# Reshaping a nanobody interface on an Hpt domain

The target is an Hpt domain-containing protein from an uncultured Sulfitobacter species, and the binder is a 125-residue nanobody. Every structure and outcome here comes from structure prediction, with no binding measured.

Target sequence: MKEPLEAAPEQSAVKAFSRMAPATVAEMLTIFPEEKLVDLVRKYVTDTSERLAKITEAGAAHDAKTIGEQAHSIKGSSLVLGFTDMAELARALEHRAREGQPCDDIISQIRSELADLVTCL

Starting nanobody: QVQLVESGGGSVQAGGSLRLSCVASGDISSFFLVGWFRQAPGKEREGVAALIPAKGKTYYADSVKGRFTVSLDNAKNTVYLQMNSLKPEDTALYYCAAEYEASFNPLNPEEYKYWGQGTQVTVSA

Computed backbone of the complex, before any changes:
């Protein structure tokens, strides 16, 4: 018995979506074609990495205010796209920066999460 | 201020090997991408090999796959390019490059902000 061609599973072009909350992916795909959602995720990665570069520079300058502002923005965009692990890291970074606590380990974790997304796209 | 300094270039005969080194002045693990590029006379600069320090993921141009290996030594702030089975068409000025921002095109030189001065590799027939 042969399966219909249209029932064949999709290739894993959507690997990055597995890092998003499943409900968010499902909702977004009712609004956007898959290609458009991939573009939004690529834009998110680019924008987040730019903010991370500013955070790295701000850390060297002991500029906790800039770290907190950039972390707040990463948290917001992460929640919109359902990157809940990134949102939690960004929330923790914002909190530590506000309290004058060390940030290097969280910054490294955020960089690692971005690297995972890049390798899925 | 980020500075990248290449070394290890030279002249070899076809089939030979060279190892290039690139020392970074800052913490190399803070870069999202590090890579090796080359430019032969009269040609455009092209990507040879790249690495994402956080994950150890590597990328290679098809023309060098199986012959070249990019690697990283965090303790020495150094990225290496091991070049084996060298061919005359590998003759070029080789550059180390690095970038803090993510990229989906790691072998594209336009994605990199920081560059070394280059080291010459010449491969004789």
């Amino acid at each position: 018995m042969k399966e219909p061609l249209e029932a064949a599973p999709e290739q894993s072009a959507v690997k990055a979506f597995s890092r998003m909350a499943p409900a968010t992916v499902a909702e977004m795909l009712t609004i956007f074609p898959e290609e458009k959602l991939v573009d939004l995720v690529r834009k998110y990665v680019t924008d987040t990495s730019e903010r991370l570069a500013k955070i790295t520079e701000a850390g060297a300058a002991h500029d906790a205010k800039t770290i907190g502002e950039q972390a707040h923005s990463i948290k917001g965009s992460s929640l919109v796209l359902g990157f809940t692990d990134m949102a939690e890291l960004a929330r923790a970074l914002e909190h530590r920066a506000r309290e004058g606590q060390p940030c290097d380990d969280i910054i490294s974790q955020i960089r690692s999460e971005l690297a995972d997304l890049v390798t899925c796209l | 201020q980020v500075q990248l300094v290449e070394s290890g270039g030279g002249s070899v005969q076809a089939g030979g090997s060279l190892r290039l080194s690139c020392v970074a002045s800052g913490d190399i693990s803070s870069f999202f991408l590090v890579g090796w590029f080359r430019q032969a006379p009269g040609k455009e600069r092209e990507g040879v090999a790249a690495l994402i320090p956080a994950k150890g993921k590597t990328y290679y141009a098809d023309s060098v796959k199986g012959r070249f290996t990019v690697s990283l030594d965090n303790a020495k702030n150094t990225v290496y390019l091991q070049m084996n089975s060298l061919k005359p068409e590998d003759t070029a000025l080789y550059y180390c490059a690095a970038e803090y921002e993510a990229s989906f095109n790691p072998l594209n030189p336009e994605e990199y902000k920081y560059w070394g001065q280059g080291t010459q590799v010449t491969v004789s027939a």

Numbering runs sequentially along each chain rather than following an antibody scheme. All mutations are in the nanobody.

The starting design sits on a mostly helical surface. In CDR1, F32 rests against target L114, A115 and V118. In CDR2, K55 hydrogen-bonds to target S112 and forms a salt bridge with target D116, while K57 touches target T119. In CDR3, Y100 meets target A53, E101 lies against target E50, and the A102 backbone hydrogen-bonds to target S49. F104, in the same loop, covers target R42, V45, V118 and L121.

## 1. E101Q

E101Q makes predicted binding stronger than in the starting design. The CDR3 glutamate holds a negative charge beside another on target E50. Glutamine keeps the contact but is neutral, which probably relieves repulsion. This mutant becomes the running best.

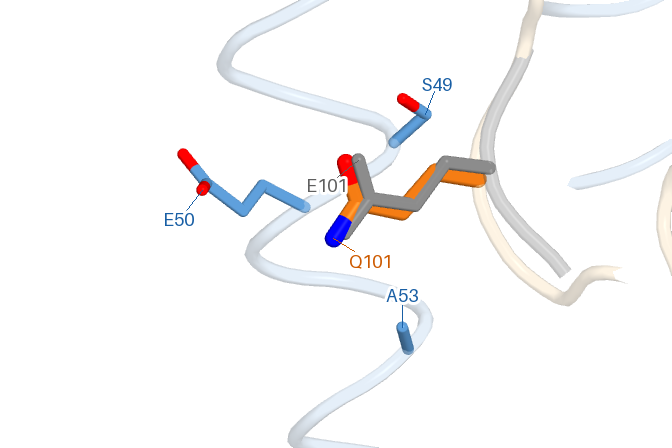
E101Q near target S49, E50 and A53, with the old side chain in gray, the new one in orange and target residues in blue. Dashes in these pictures mark polar contacts in a single prediction; the text follows the consensus of the predictions, so the two can differ.

## 2. S29A and Y100R

With S29A and Y100R together, predicted binding is weaker. Position 29 in CDR1 only grazes target R111 as either residue, and arginine at 100 meets target A53 as tyrosine does. These contacts do not explain the loss or assign it to either mutation. Both are dropped.

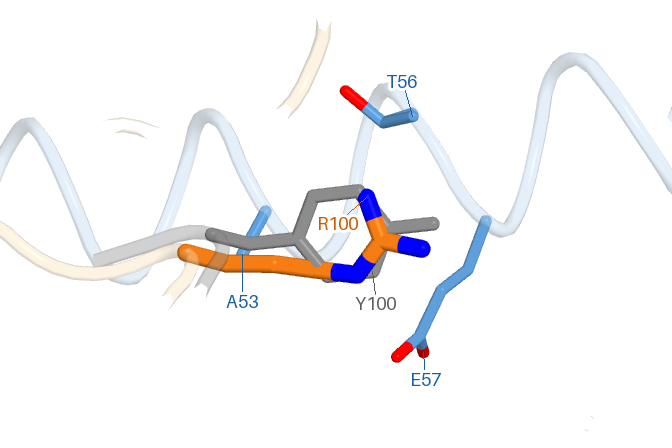
Y100R beside target A53, T56 and E57.

## 3. A102M

Predicted binding is much weaker with A102M. Methionine keeps the backbone hydrogen bond to target S49 and reaches target V45 and V118. Elsewhere, Y100 gains target E57 and F104 loses target V118. The added hydrophobic contact evidently does not guarantee a better fit, and alanine stays.

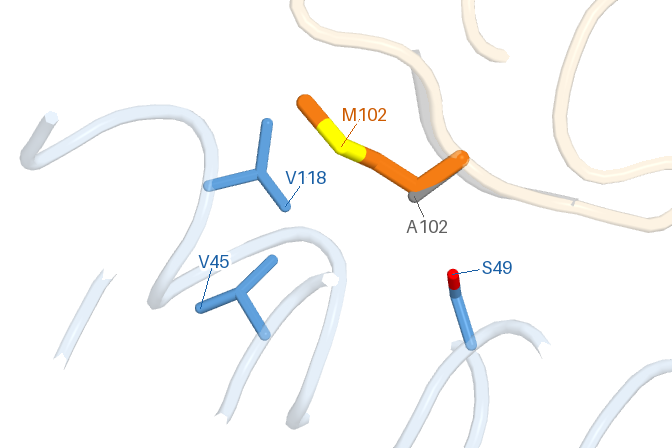
A102M with target V45, S49 and V118.

## 4. A102W

A102W gives much stronger predicted binding. Tryptophan also keeps the bond to target S49 and reaches target V45 and V118, with Y100 again gaining target E57 and F104 losing target V118. This time, F32 additionally meets target L52 and R111.

The broad, rigid indole may fill this hydrophobic patch and seat the neighboring loop in a way that flexible methionine cannot. The mutation joins E101Q in the running best.

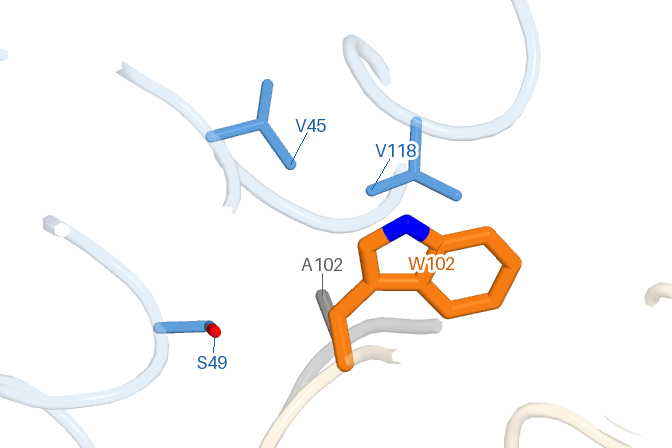
A102W with target V45, S49 and V118.

## 5. F32L

F32L weakens predicted binding sharply. The CDR1 phenylalanine nestles among target L52, R111, L114, A115 and V118, whereas leucine only brushes target S49, L114 and A115. Leucine is hydrophobic too, but seems to lack the reach and flat face needed here. F32 is retained.

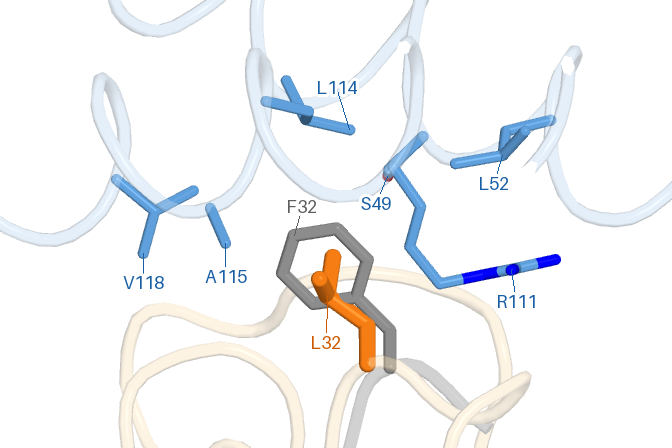
F32L among target S49, L52, R111, L114, A115 and V118.

## 6. Y100R

Y100R, now on its own, makes predicted binding weaker. Both side chains lie along target A53, T56 and E57, but F104 loses target V45 in the mutant. A positive charge near target E57 might seem attractive, yet no salt bridge to the arginine appears. Tyrosine may hold CDR3 in a better position, and it stays.

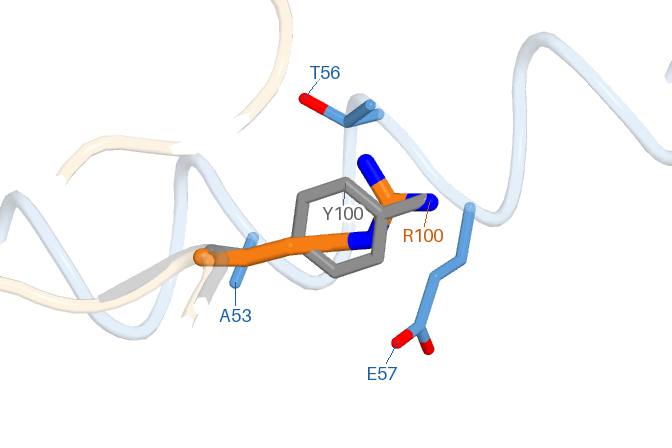
Y100R along target A53, T56 and E57.

## 7. S30Q

Predicted binding is essentially unchanged by S30Q. This CDR1 position hydrogen-bonds to target R111 through its backbone, so the bond survives the swap. Glutamine adds side-chain contact with target T56 and R111 to no clear benefit. The running best keeps serine.

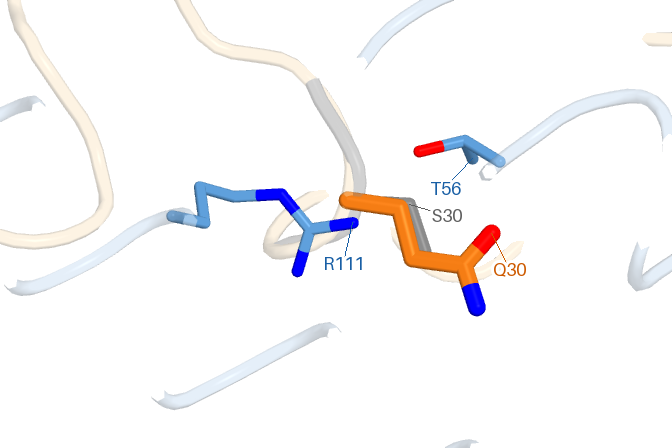
S30Q next to target T56 and R111.

## 8. F104R

F104R leaves predicted binding about the same. Arginine gives up the ring's contacts with target R42, V45 and L121 and brings its positive charge near target R42. Both changes would ordinarily be costly, so the contacts do not account for this tolerance. The mutation is not carried forward.

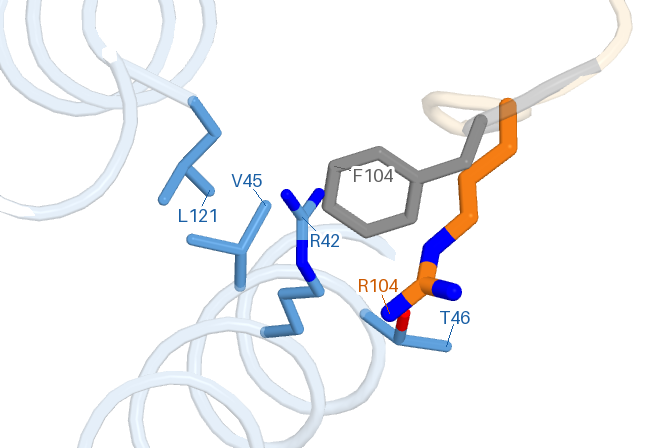
F104R near target R42, V45, T46 and L121.

## 9. Y100H

With Y100H, predicted binding is weaker. Histidine still touches target A53, T56 and E57, but F104 again loses target V45. A smaller ring thus has the same side effect as arginine, suggesting that tyrosine's particular size and shape help position the loop. Y100 remains.

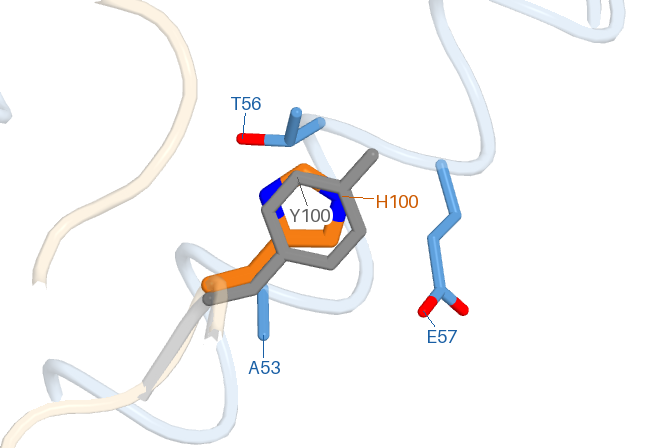
Y100H along target A53, T56 and E57.

## 10. F32I

F32I leads to much weaker predicted binding. Where phenylalanine fits between target L52, R111, L114, A115 and V118, the isoleucine mutant cannot be placed reliably enough to read its contacts. Together with the leucine result, this suggests that a branched aliphatic side chain cannot replace the ring. The running best is unchanged.

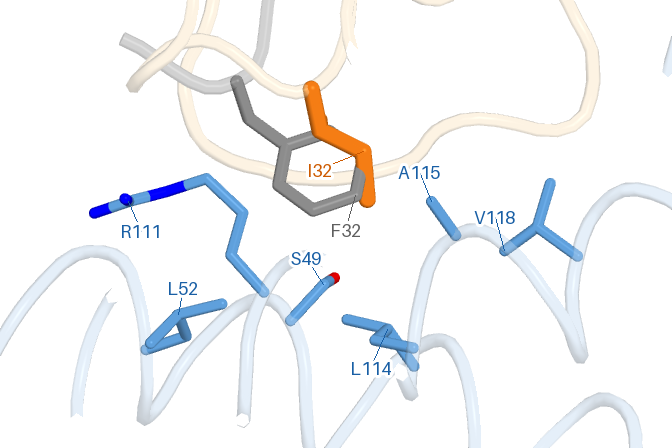
F32I with target S49, L52, R111, L114, A115 and V118.

## 11. A54V and Q101A

Pairing A54V with Q101A makes predicted binding stronger. In CDR2, alanine at 54 only skims target S112 and A115, while valine settles against target S112. In CDR3, alanine at 101 keeps the contact with target E50 and adds target S49.

Valine may close a small gap, and the short, neutral alanine may let CDR3 sit closer, but their contributions cannot be separated. Both mutations enter the running best.

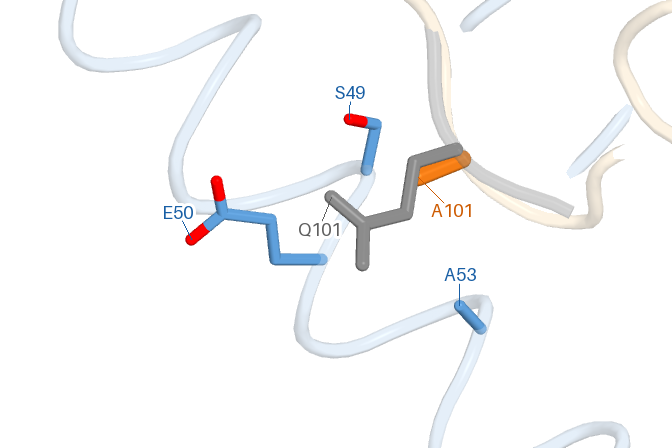
Q101A beside target S49, E50 and A53.

## 12. K57I and W102A

Predicted binding is weaker when K57I and W102A are combined. Position 57 makes only faint contact with target T119 before and after. Alanine at 102 touches target L114 but loses target V45, V118 and the backbone bond to target S49.

The change spreads, with F32 losing target L52 and V118 and A101 losing target E50. Meanwhile, V54 gains target R111, and K55 contacts and hydrogen-bonds to target S112. Given mutant 4, removing tryptophan is the likelier cause of the decline, although this pair does not isolate it. Neither mutation is kept.

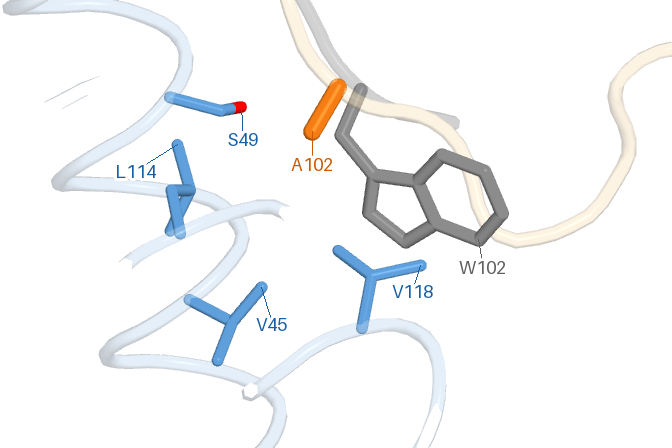
W102A with target V45, S49, L114 and V118.

## 13. F104V

F104V weakens predicted binding. Phenylalanine spans target R42, V45 and L121, while valine makes no consistent contact with the target. It may be too short to reach, though the arginine mutant shows that losing these contacts is not always costly. F104 stays.

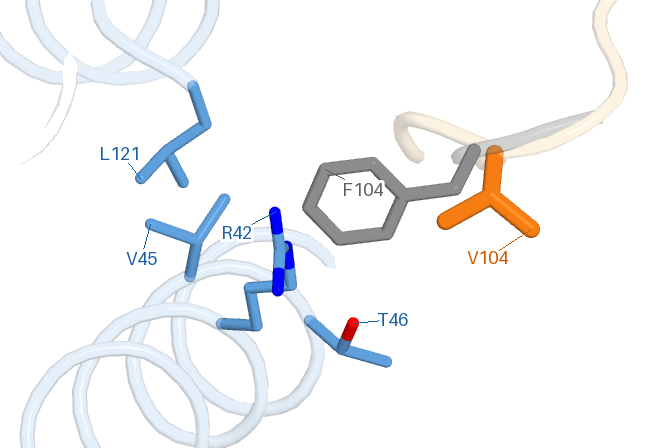
F104V near target R42, V45, T46 and L121.

## 14. F104L

Predicted binding is far weaker with F104L. Leucine loses target R42, V45 and L121 and merely grazes target P4, which may reflect a shifted loop or pose. The contacts leave it unclear why leucine costs more than valine. The mutant is set aside.

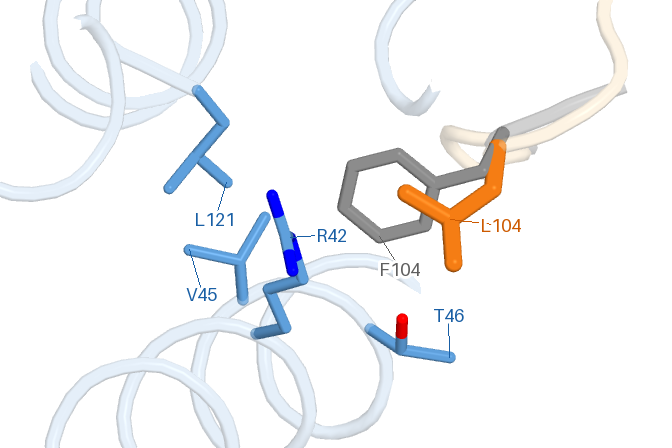
F104L near target R42, V45, T46 and L121.

## 15. F104M

F104M yields weaker predicted binding. Methionine still reaches target R42 but lets go of target V45 and L121. None of the aliphatic replacements matches phenylalanine, while charged arginine does, so hydrophobicity alone is a poor guide here. The flat group shared by phenylalanine and arginine may matter, but that is conjecture. The running best stands.

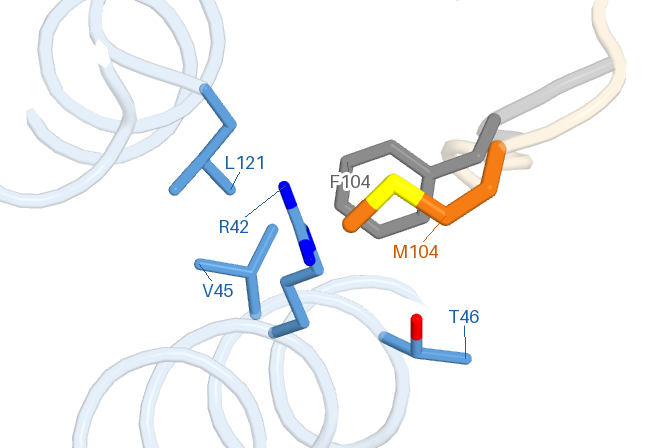
F104M near target R42, V45, T46 and L121.

## 16. W102M

W102M makes predicted binding much weaker. Methionine touches target V45 and V118 and keeps the backbone bond to target S49, just as tryptophan does. The identity of the partners therefore cannot explain the gap. As mutants 3 and 4 suggest, shape and rigidity probably count, and tryptophan is retained.

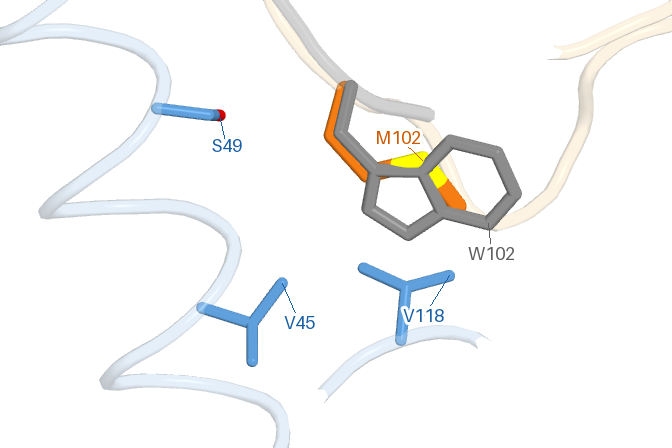
W102M with target V45, S49 and V118.

## 17. V54F

With V54F, predicted binding is far weaker. Valine touches target S112, and phenylalanine extends the contact to target R111 and A115. Despite this wider footprint, the ring may be too bulky for CDR2 to sit comfortably against the helix. Valine stays.

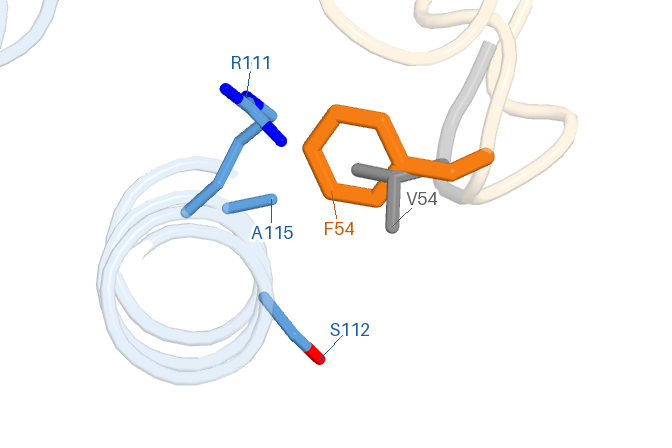
V54F against target R111, S112 and A115.

## The final design

Mutant 11 is the best overall, carrying A54V, E101A and A102W relative to the start. Its predicted binding is much stronger than the starting design's, and its interface is modelled with confidence.

Final nanobody: QVQLVESGGGSVQAGGSLRLSCVASGDISSFFLVGWFRQAPGKEREGVAALIPVKGKTYYADSVKGRFTVSLDNAKNTVYLQMNSLKPEDTALYYCAAEYAWSFNPLNPEEYKYWGQGTQVTVSA

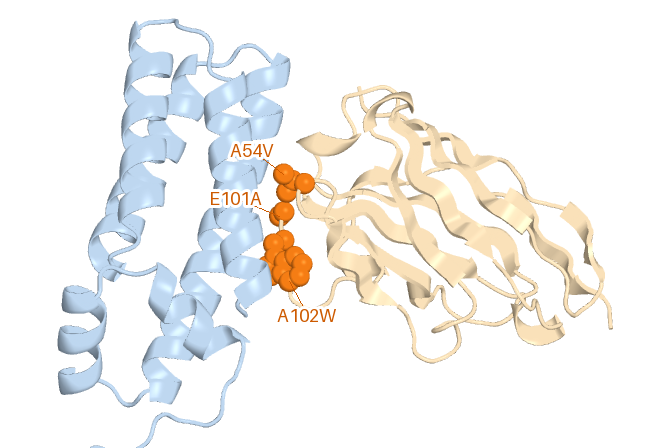
The final complex, with the target in pale blue, the nanobody in pale orange and side chains that differ from the start as orange spheres.

## What this target wants from a binder

The predictions favor aromatic side chains on the target's hydrophobic surface. Nanobody F32 fits among target L52, R111, L114, A115 and V118, while W102 covers target V45 and V118. Y100 suits the stretch formed by target A53, T56 and E57. F104 lies over target R42, V45 and L121, with arginine the only replacement tried that does about as well.

Beside these rings, the predictions favor an uncharged residue at 101, next to target E50, and a modest side chain at 54, next to target S112. Alanine and valine, introduced together, are the best combination seen.

Polar contacts complete the modelled interface. The backbones of nanobody S30 and W102 hydrogen-bond to target R111 and S49, respectively, and nanobody K55 forms a salt bridge with target D116. Target E57 receives a salt bridge from nanobody K113 and a hydrogen bond from nanobody Y114. These last three side chains are never varied, so their importance is untested.

The predictions disfavor leucine or isoleucine at 32, a bulky ring at 54, arginine or histidine at 100, negative charge at 101, methionine at 102, and valine, leucine or methionine at 104. Touching more target residues does not by itself improve predicted binding, and the shape of the side chain appears to matter more.